Scientist: The target is a hemerythrin-like domain-containing protein from Bacteroidota: MNNPIHILLDEHAVLLKAVESSHMLQKVTDDTSYRNLLHDVILFFRNFTETYHHPKEEDFLYPLLRNRSENMNEKFIKEICDNHEDFKSLMADTENFYVSYNFKMLRSTFGAYLKLMKDHILRENTIVLSVAEQMLTQDELKSIAQHFKNLDEKNGEKEELIKNFKKISLQFA

The starting design is a nanobody: DVQLQESGGGLVQAGGSLRLSCAASGSTDGIYMQGWWRQAPGKEREFVARINFNRKTKLADSVKGRFTISIDSAENTLALQMNRLKPEDTAVYYCFALAEDRYWGQGTQVTVSS

In silico complex, binder last:
Amino acid sequence: MNNPIHILLDEHAVLLKAVESSHMLQKVTDDTSYRNLLHDVILFFRNFTETYHHPKEEDFLYPLLRNRSENMNEKFIKEICDNHEDFKSLMADTENFYVSYNFKMLRSTFGAYLKLMKDHILRENTIVLSVAEQMLTQDELKSIAQHFKNLDEKNGEKEELIKNFKKISLQFA
Amino acid sequence: DVQLQESGGGLVQAGGSLRLSCAASGSTDGIYMQGWWRQAPGKEREFVARINFNRKTKLADSVKGRFTISIDSAENTLALQMNRLKPEDTAVYYCFALAEDRYWGQGTQVTVSS
């Protein structure tokens, strides 16, 4: 499937499944076990979103959608980009609490990350990708599909990230 | 669990000021972020202001320069100082806290008369 909207929907499905699996991790009460399992979970979310997913949206999709609909106005685009920056800040705080063994705040920041990520993806599926599917021309779709392909090939590790997350998610209680 | 109790709402003339407070109780030692959202009749709930555990703040563009968010030194008490109020600030104001879960207060009415 070379449709770029389906590529983004598939990546959203990966992220939503990762969020769902990570709720089981949040139920692990032993702090050392929680922290040990969380290490690779953090790496998955950070790398998948920052290397593969968000650049596709910010560099290629959002610029084409500006002013295509009342639902895709400048205020809304700023809000969804601000959400991406919020995730970076939350992840940085999560990593700081991970390093400092602050378990209470570690659980809180990662829990917040999961809830905000779910809300964000559902908004994008409902509004952003719906507008994209309705409004983008065939030429525009072909252009961003090529950019998406180039980005994934250049970085080369997306499928390994997904595989590793699935493996570690089997360890969640 | 975190329980949130707002106070300080009411009726005020345009140009006036109000100070909202939000007391947090229960398991408050894991709160990462606190803040305020508001909802005017017939509109979606909108962000007003937030303050993180490290005292970093963010305010909505519509209230920058007029509103100030702070945490009282007594702990577990969040404040929103609202100056130069406008009729469009009329809304129910909800306190929120974000920890492992998200918690909301019951809301307090602010009405700004012209």

How does it sit?

Colleague: Against the target's helices, though every structure and outcome here is computed and untested by experiment. Numbering is sequential along each chain, with no antibody scheme.

In CDR1, D29 pairs with target K104, the G30 backbone hydrogen-bonds to target S108, and Y32 rests against target L90, D93, M105 and T109. In CDR2, F53 meets target D93, F97 and M105, while R50 and K58 pair with target D86 and D82. In CDR3, L98 covers target A112 and L116, while D101 and R102 pair with target K115 and D119.

Scientist: Is the first trial, D29N with D101Y, deleterious to binding?

Colleague: Yes, severely so in the prediction. Both aspartates form salt bridges to target lysines, K104 and K115, which neutral replacements cannot keep. Lost charge pairing is a plausible cause, but the variant has no reliable pose, and the two effects cannot be separated.

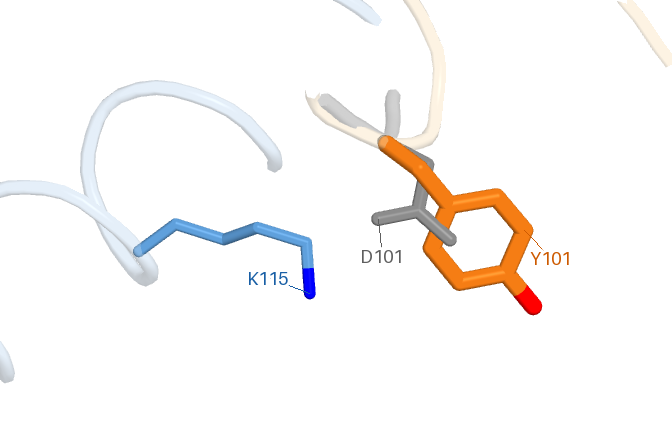
D101Y near target K115, overlaid on the earlier pose, with the old side chain gray, the new one orange and target residues blue. Dashes in these pictures mark polar contacts in a single prediction; a bond that most other predictions lack is treated as absent in the text.

Scientist: Consider Y32S with F53K. Does it raise, lower or preserve binding?

Colleague: It lowers predicted binding sharply. The two rings cover a largely hydrophobic target patch including L90, F97 and M105. No dependable pose emerges, but a small serine and a charged lysine probably cover that patch poorly.

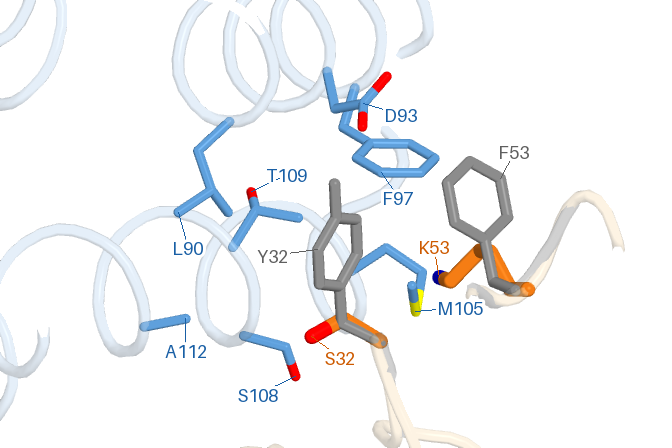
Y32S and F53K overlaid on the earlier pose, near target L90, D93, F97 and M105.

Scientist: Is the R50Y, A99V variant a stronger or weaker binder than the best design so far?

Colleague: A much weaker one, as modelled. Tyrosine cannot reproduce R50's salt bridge to target D86, and valine adds bulk where A99 in CDR3 only grazes target S108, G111 and A112. Either could matter, and the new contacts are uncertain.

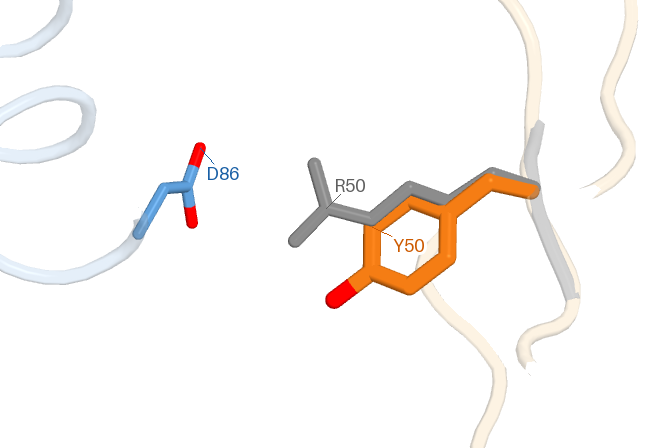
R50Y overlaid on the earlier pose, beside target D86.

Scientist: Would Y32L alone strengthen the grip?

Colleague: No, the predicted grip is far weaker, with no trustworthy placement. Leucine is hydrophobic, but lacks tyrosine's broad ring and its hydrogen bond to target D93. Greasiness alone seems insufficient here.

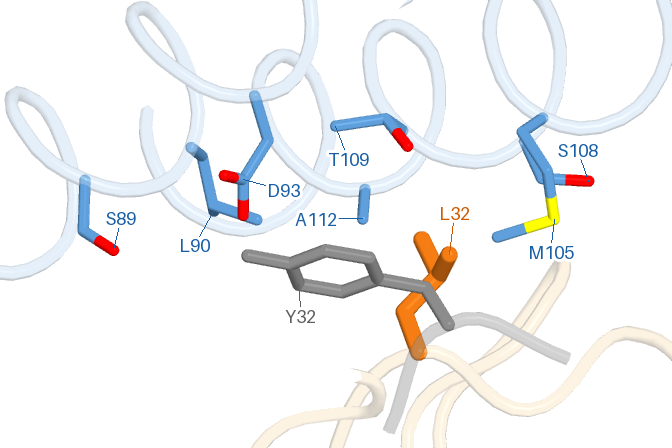
Y32L near target L90, D93, M105 and T109.

Scientist: Does Y32W with A99T help or hurt?

Colleague: It hurts predicted binding. Tryptophan enlarges the ring facing target L90 and D93, while threonine adds a branched, polar group where alanine hardly reaches the target. The pose is unresolved, and neither replacement can be blamed individually.

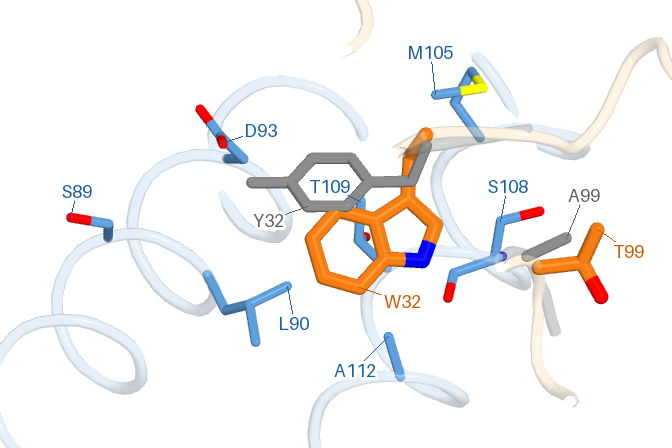
Y32W and A99T overlaid on the earlier pose, near target L90, D93, S108 and A112.

Scientist: Any binding benefit from L98V with E100D?

Colleague: None, the pair is a large predicted liability. Both shorten CDR3 side chains: L98 lies against target A112 and L116, whereas E100 only skims the target around S108. Valine may fall short of that hydrophobic surface, though no reliable pose confirms it.

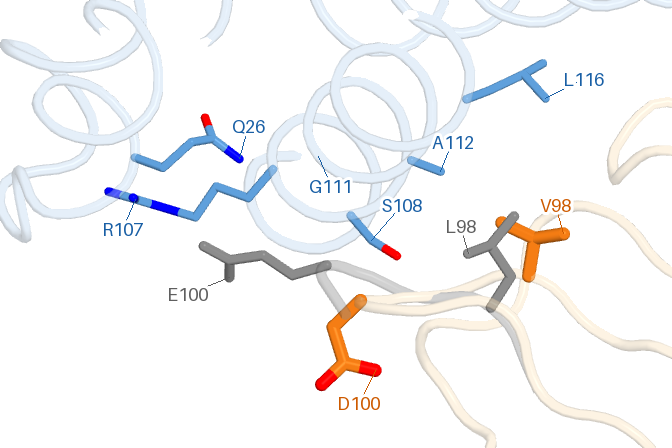
L98V and E100D near target R107, S108, A112 and L116.

Scientist: Is G30N deleterious?

Colleague: Yes, predicted binding falls. Glycine's backbone bonds to target S108, and asparagine might disturb that close approach or the loop's shape. Its own contacts are uncertain.

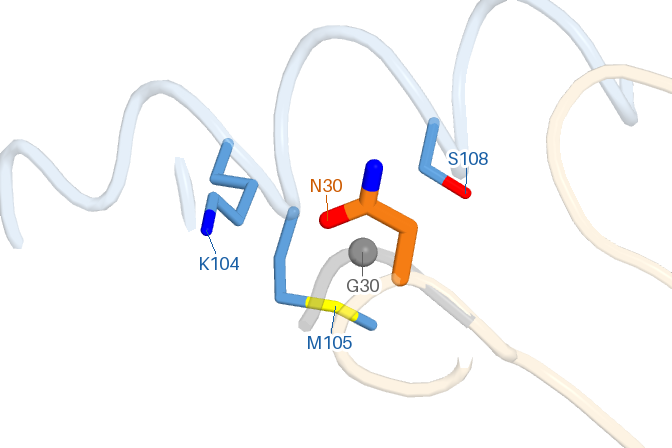
G30N near target K104, M105 and S108.

Scientist: Take D101W. Does binding rise, fall or hold?

Colleague: It is predicted to fall steeply. A small acid paired with target K115 gives way to a bulky neutral ring, leaving no convincing pose. Lost charge or crowding could explain it, and either would also fit the trial containing D101Y.

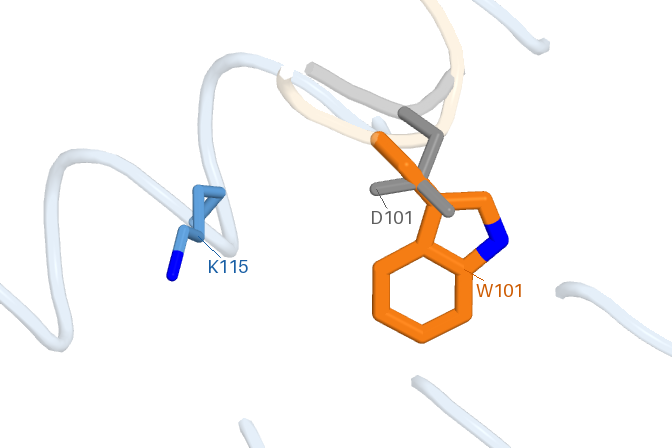
D101W beside target K115.

Scientist: Which describes Y32N better, a stronger binder or a weaker one?

Colleague: A weaker one, by prediction. Asparagine can form hydrogen bonds, but probably cannot span target L90, M105 and T109 as tyrosine does. Where it would sit is unclear.

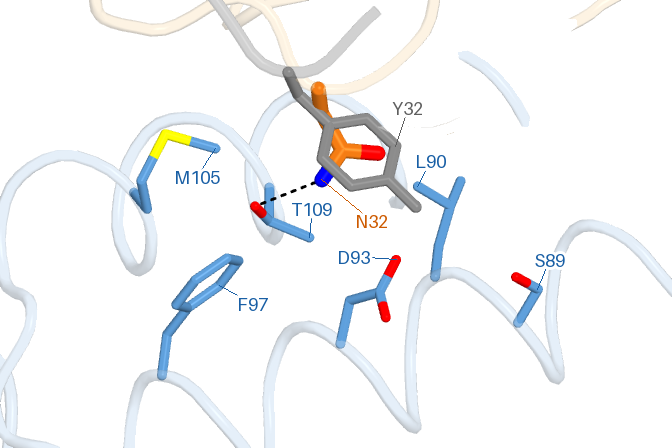
Y32N near target L90, D93, M105 and T109.

Scientist: Would R102Y tighten the hold on the target?

Colleague: Yes, it strengthens predicted binding. Arginine's salt bridge to target D119 is exchanged for tyrosine lying against target K115. A ring can pack along lysine's hydrocarbon stem, which may more than repay the lost bridge. R102Y is carried forward in the best design so far.

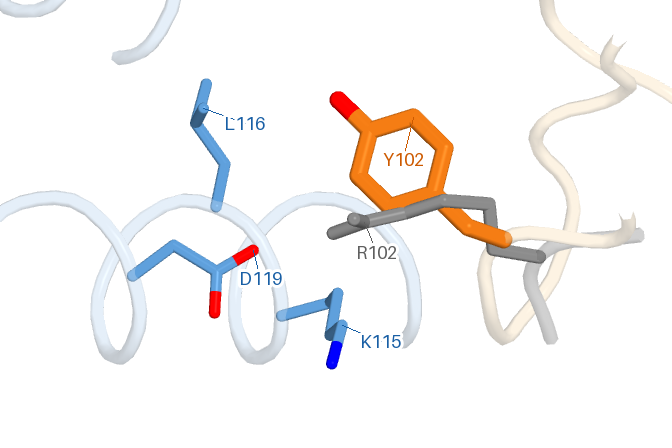
R102Y near target K115, L116 and D119.

Scientist: On that background, does G30R with F53R help or hurt?

Colleague: It hurts badly in the prediction, and the placement becomes uncertain. One arginine replaces the glycine bonded to target S108, bringing positive charge near target K104. The other replaces the ring on target F97 and M105. Repulsion and poorer packing are both plausible.

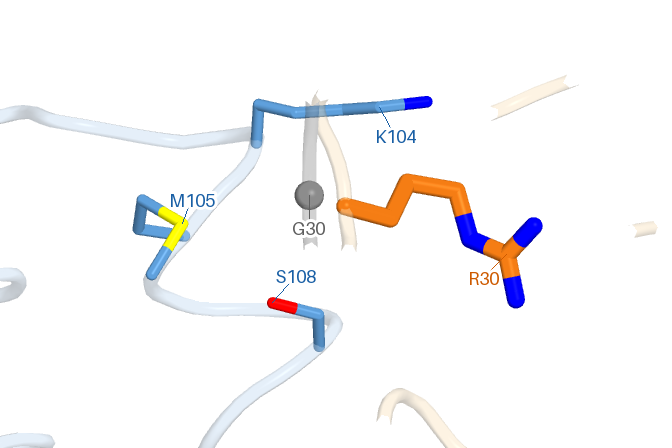
G30R overlaid on the earlier pose, near target K104, M105 and S108.

Scientist: Any benefit from G30M with Y32H?

Colleague: None, computed binding is far worse. Methionine adds a long side chain beside target S108, and histidine shrinks the ring that meets target L90, D93 and T109. Without a credible pose, crowding and reduced coverage remain guesses.

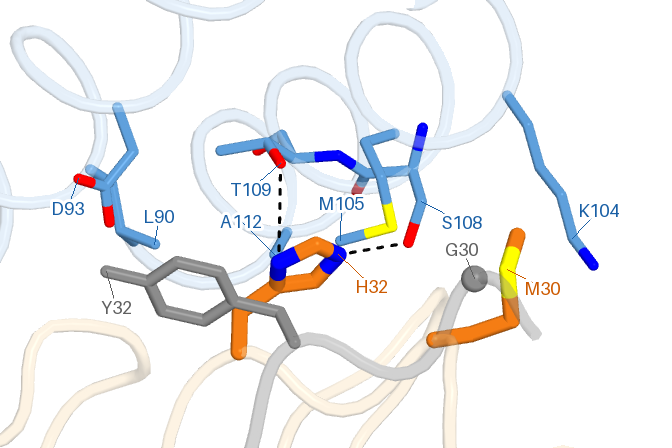
G30M and Y32H near target L90, D93, K104 and S108.

Scientist: Is E100H harmful to binding?

Colleague: Yes, it is predicted to be very harmful. E100 only brushes target S108, G111 and A112, and histidine cannot be placed reliably, so the contacts don't explain the loss.

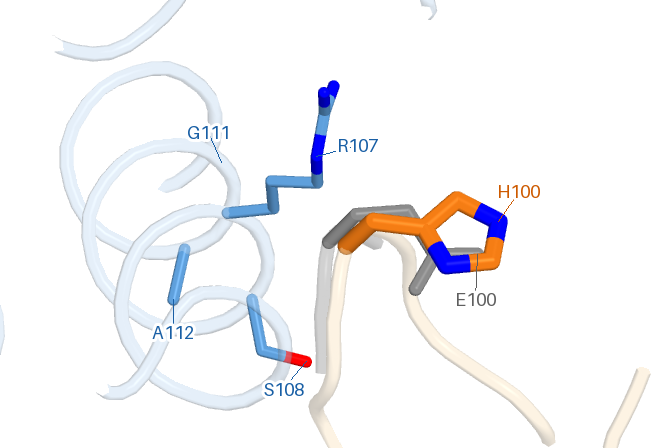
E100H near target R107, S108, G111 and A112.

Scientist: Consider G30A with Y32W. Is binding raised, lowered or preserved?

Colleague: Raised, as modelled. A30 keeps the backbone bond to target S108 and adds contact with target K104. W32 retains the hydrogen bond to target D93 and the packing against target L90, D93 and T109, and also reaches target S89. Elsewhere, binder N54 bonds to target D93, the E100 backbone bonds to target S108, and L98 regains target L116, while F53 loses contact with target D93.

Slightly fuller packing may explain the gain. Y32W fares worse alongside A99T on the starting design, so context seems to matter, and neither replacement earns sole credit. Both are kept with R102Y.

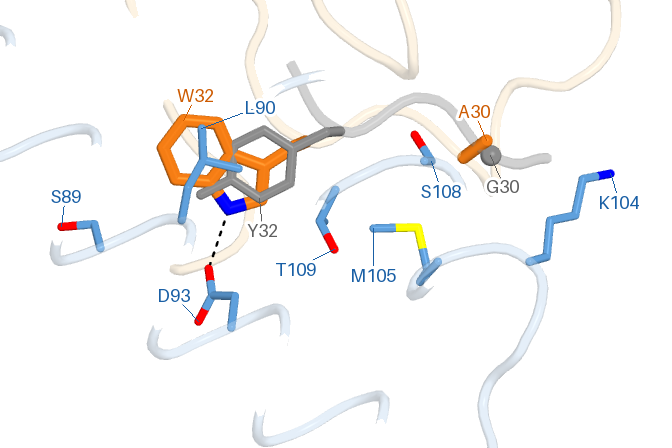
G30A and Y32W near target S89, L90, D93, K104 and S108.

Scientist: Is the F53W, Y102K variant stronger or weaker than the best design so far?

Colleague: A far stronger binder, by prediction. W53 still covers target F97 and M105, and now touches and hydrogen-bonds to target D93, tryptophan having a ring NH that phenylalanine lacks. K102 gives up tyrosine's contact with target L116, but stays against target K115 and restores the salt bridge to target D119.

Binder framework E46 also gains a bridge to target K75, and D101 recovers its bridge to target K115. Meanwhile W32 loses target T109, and N54 its bond to target D93. Both replacements combine packing with a polar partner, a likely advantage, though their shares are unknown. Both are carried forward.

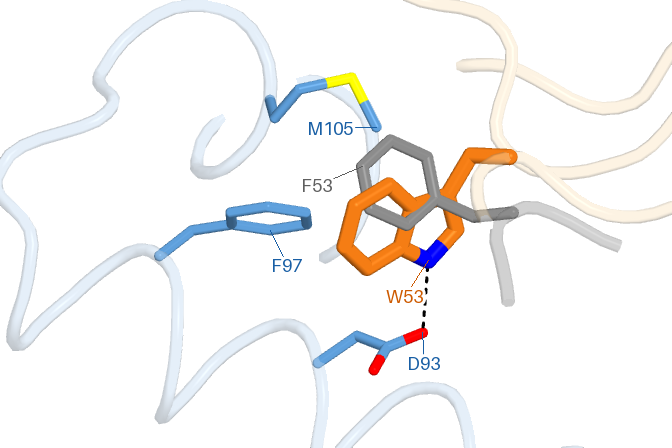
F53W near target D93, F97 and M105.

Scientist: Would A30L with K58I strengthen the grip?

Colleague: No, it greatly weakens the modelled grip. L30 keeps alanine's contacts and reaches target M105, but W53 loses that same methionine, and D29 loses its packing and salt bridge with target K104. Leucine may be displacing its neighbours. I58 avoids lysine's closeness to the like-charged target K78, but forfeits the bridge to target D82 and finds no lasting contact. Either replacement could be responsible, and neither is kept.

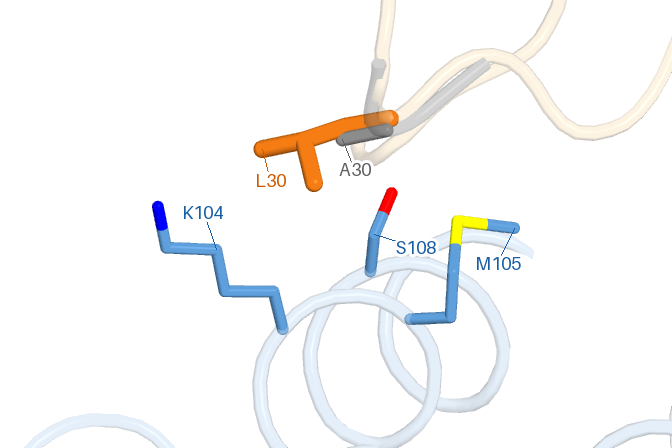
A30L near target K104, M105 and S108.

Scientist: Which design is best overall?

Colleague: The one carrying G30A, Y32W, F53W and R102K, with a confidently modelled interface and far better predicted binding than the start: DVQLQESGGGLVQAGGSLRLSCAASGSTDAIWMQGWWRQAPGKEREFVARINWNRKTKLADSVKGRFTISIDSAENTLALQMNRLKPEDTAVYYCFALAEDKYWGQGTQVTVSS

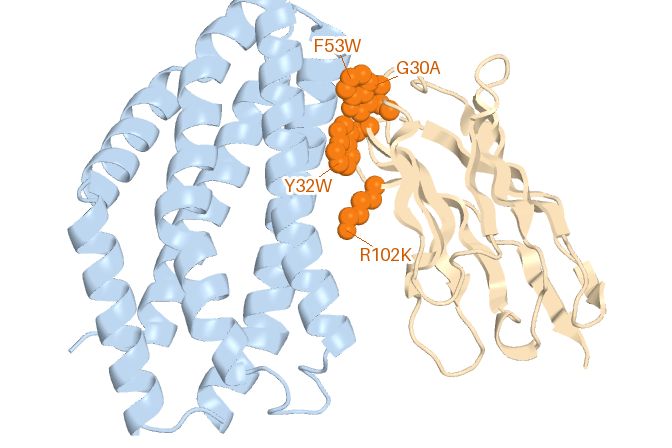
The final complex, with the target pale blue, the binder pale orange and side chains that differ from the start as orange spheres.

Scientist: What does this target want from a binder?

Colleague: The predictions favor large aromatics that can donate hydrogen bonds at binder positions 32 and 53, covering target L90, F97 and M105 while engaging target D93. They favor a small residue at 30, with its backbone bonded to target S108, and keeping L98 against target A112 and L116.

Complementary charges surround that core: binder D29, E46 and D101 face target lysines, while binder R50, K58 and K102 face target aspartates. At 102, packing against target K115 seems useful, since both tyrosine and lysine provide it.

The predictions argue against smaller side chains at 32, anything tried beyond alanine's size at 30, aromatics at 101 and replacing E100. Positive charge at 53, branching at 99 and removing the charges at 29, 50 or 58 also look unfavorable, though that evidence comes only from paired replacements.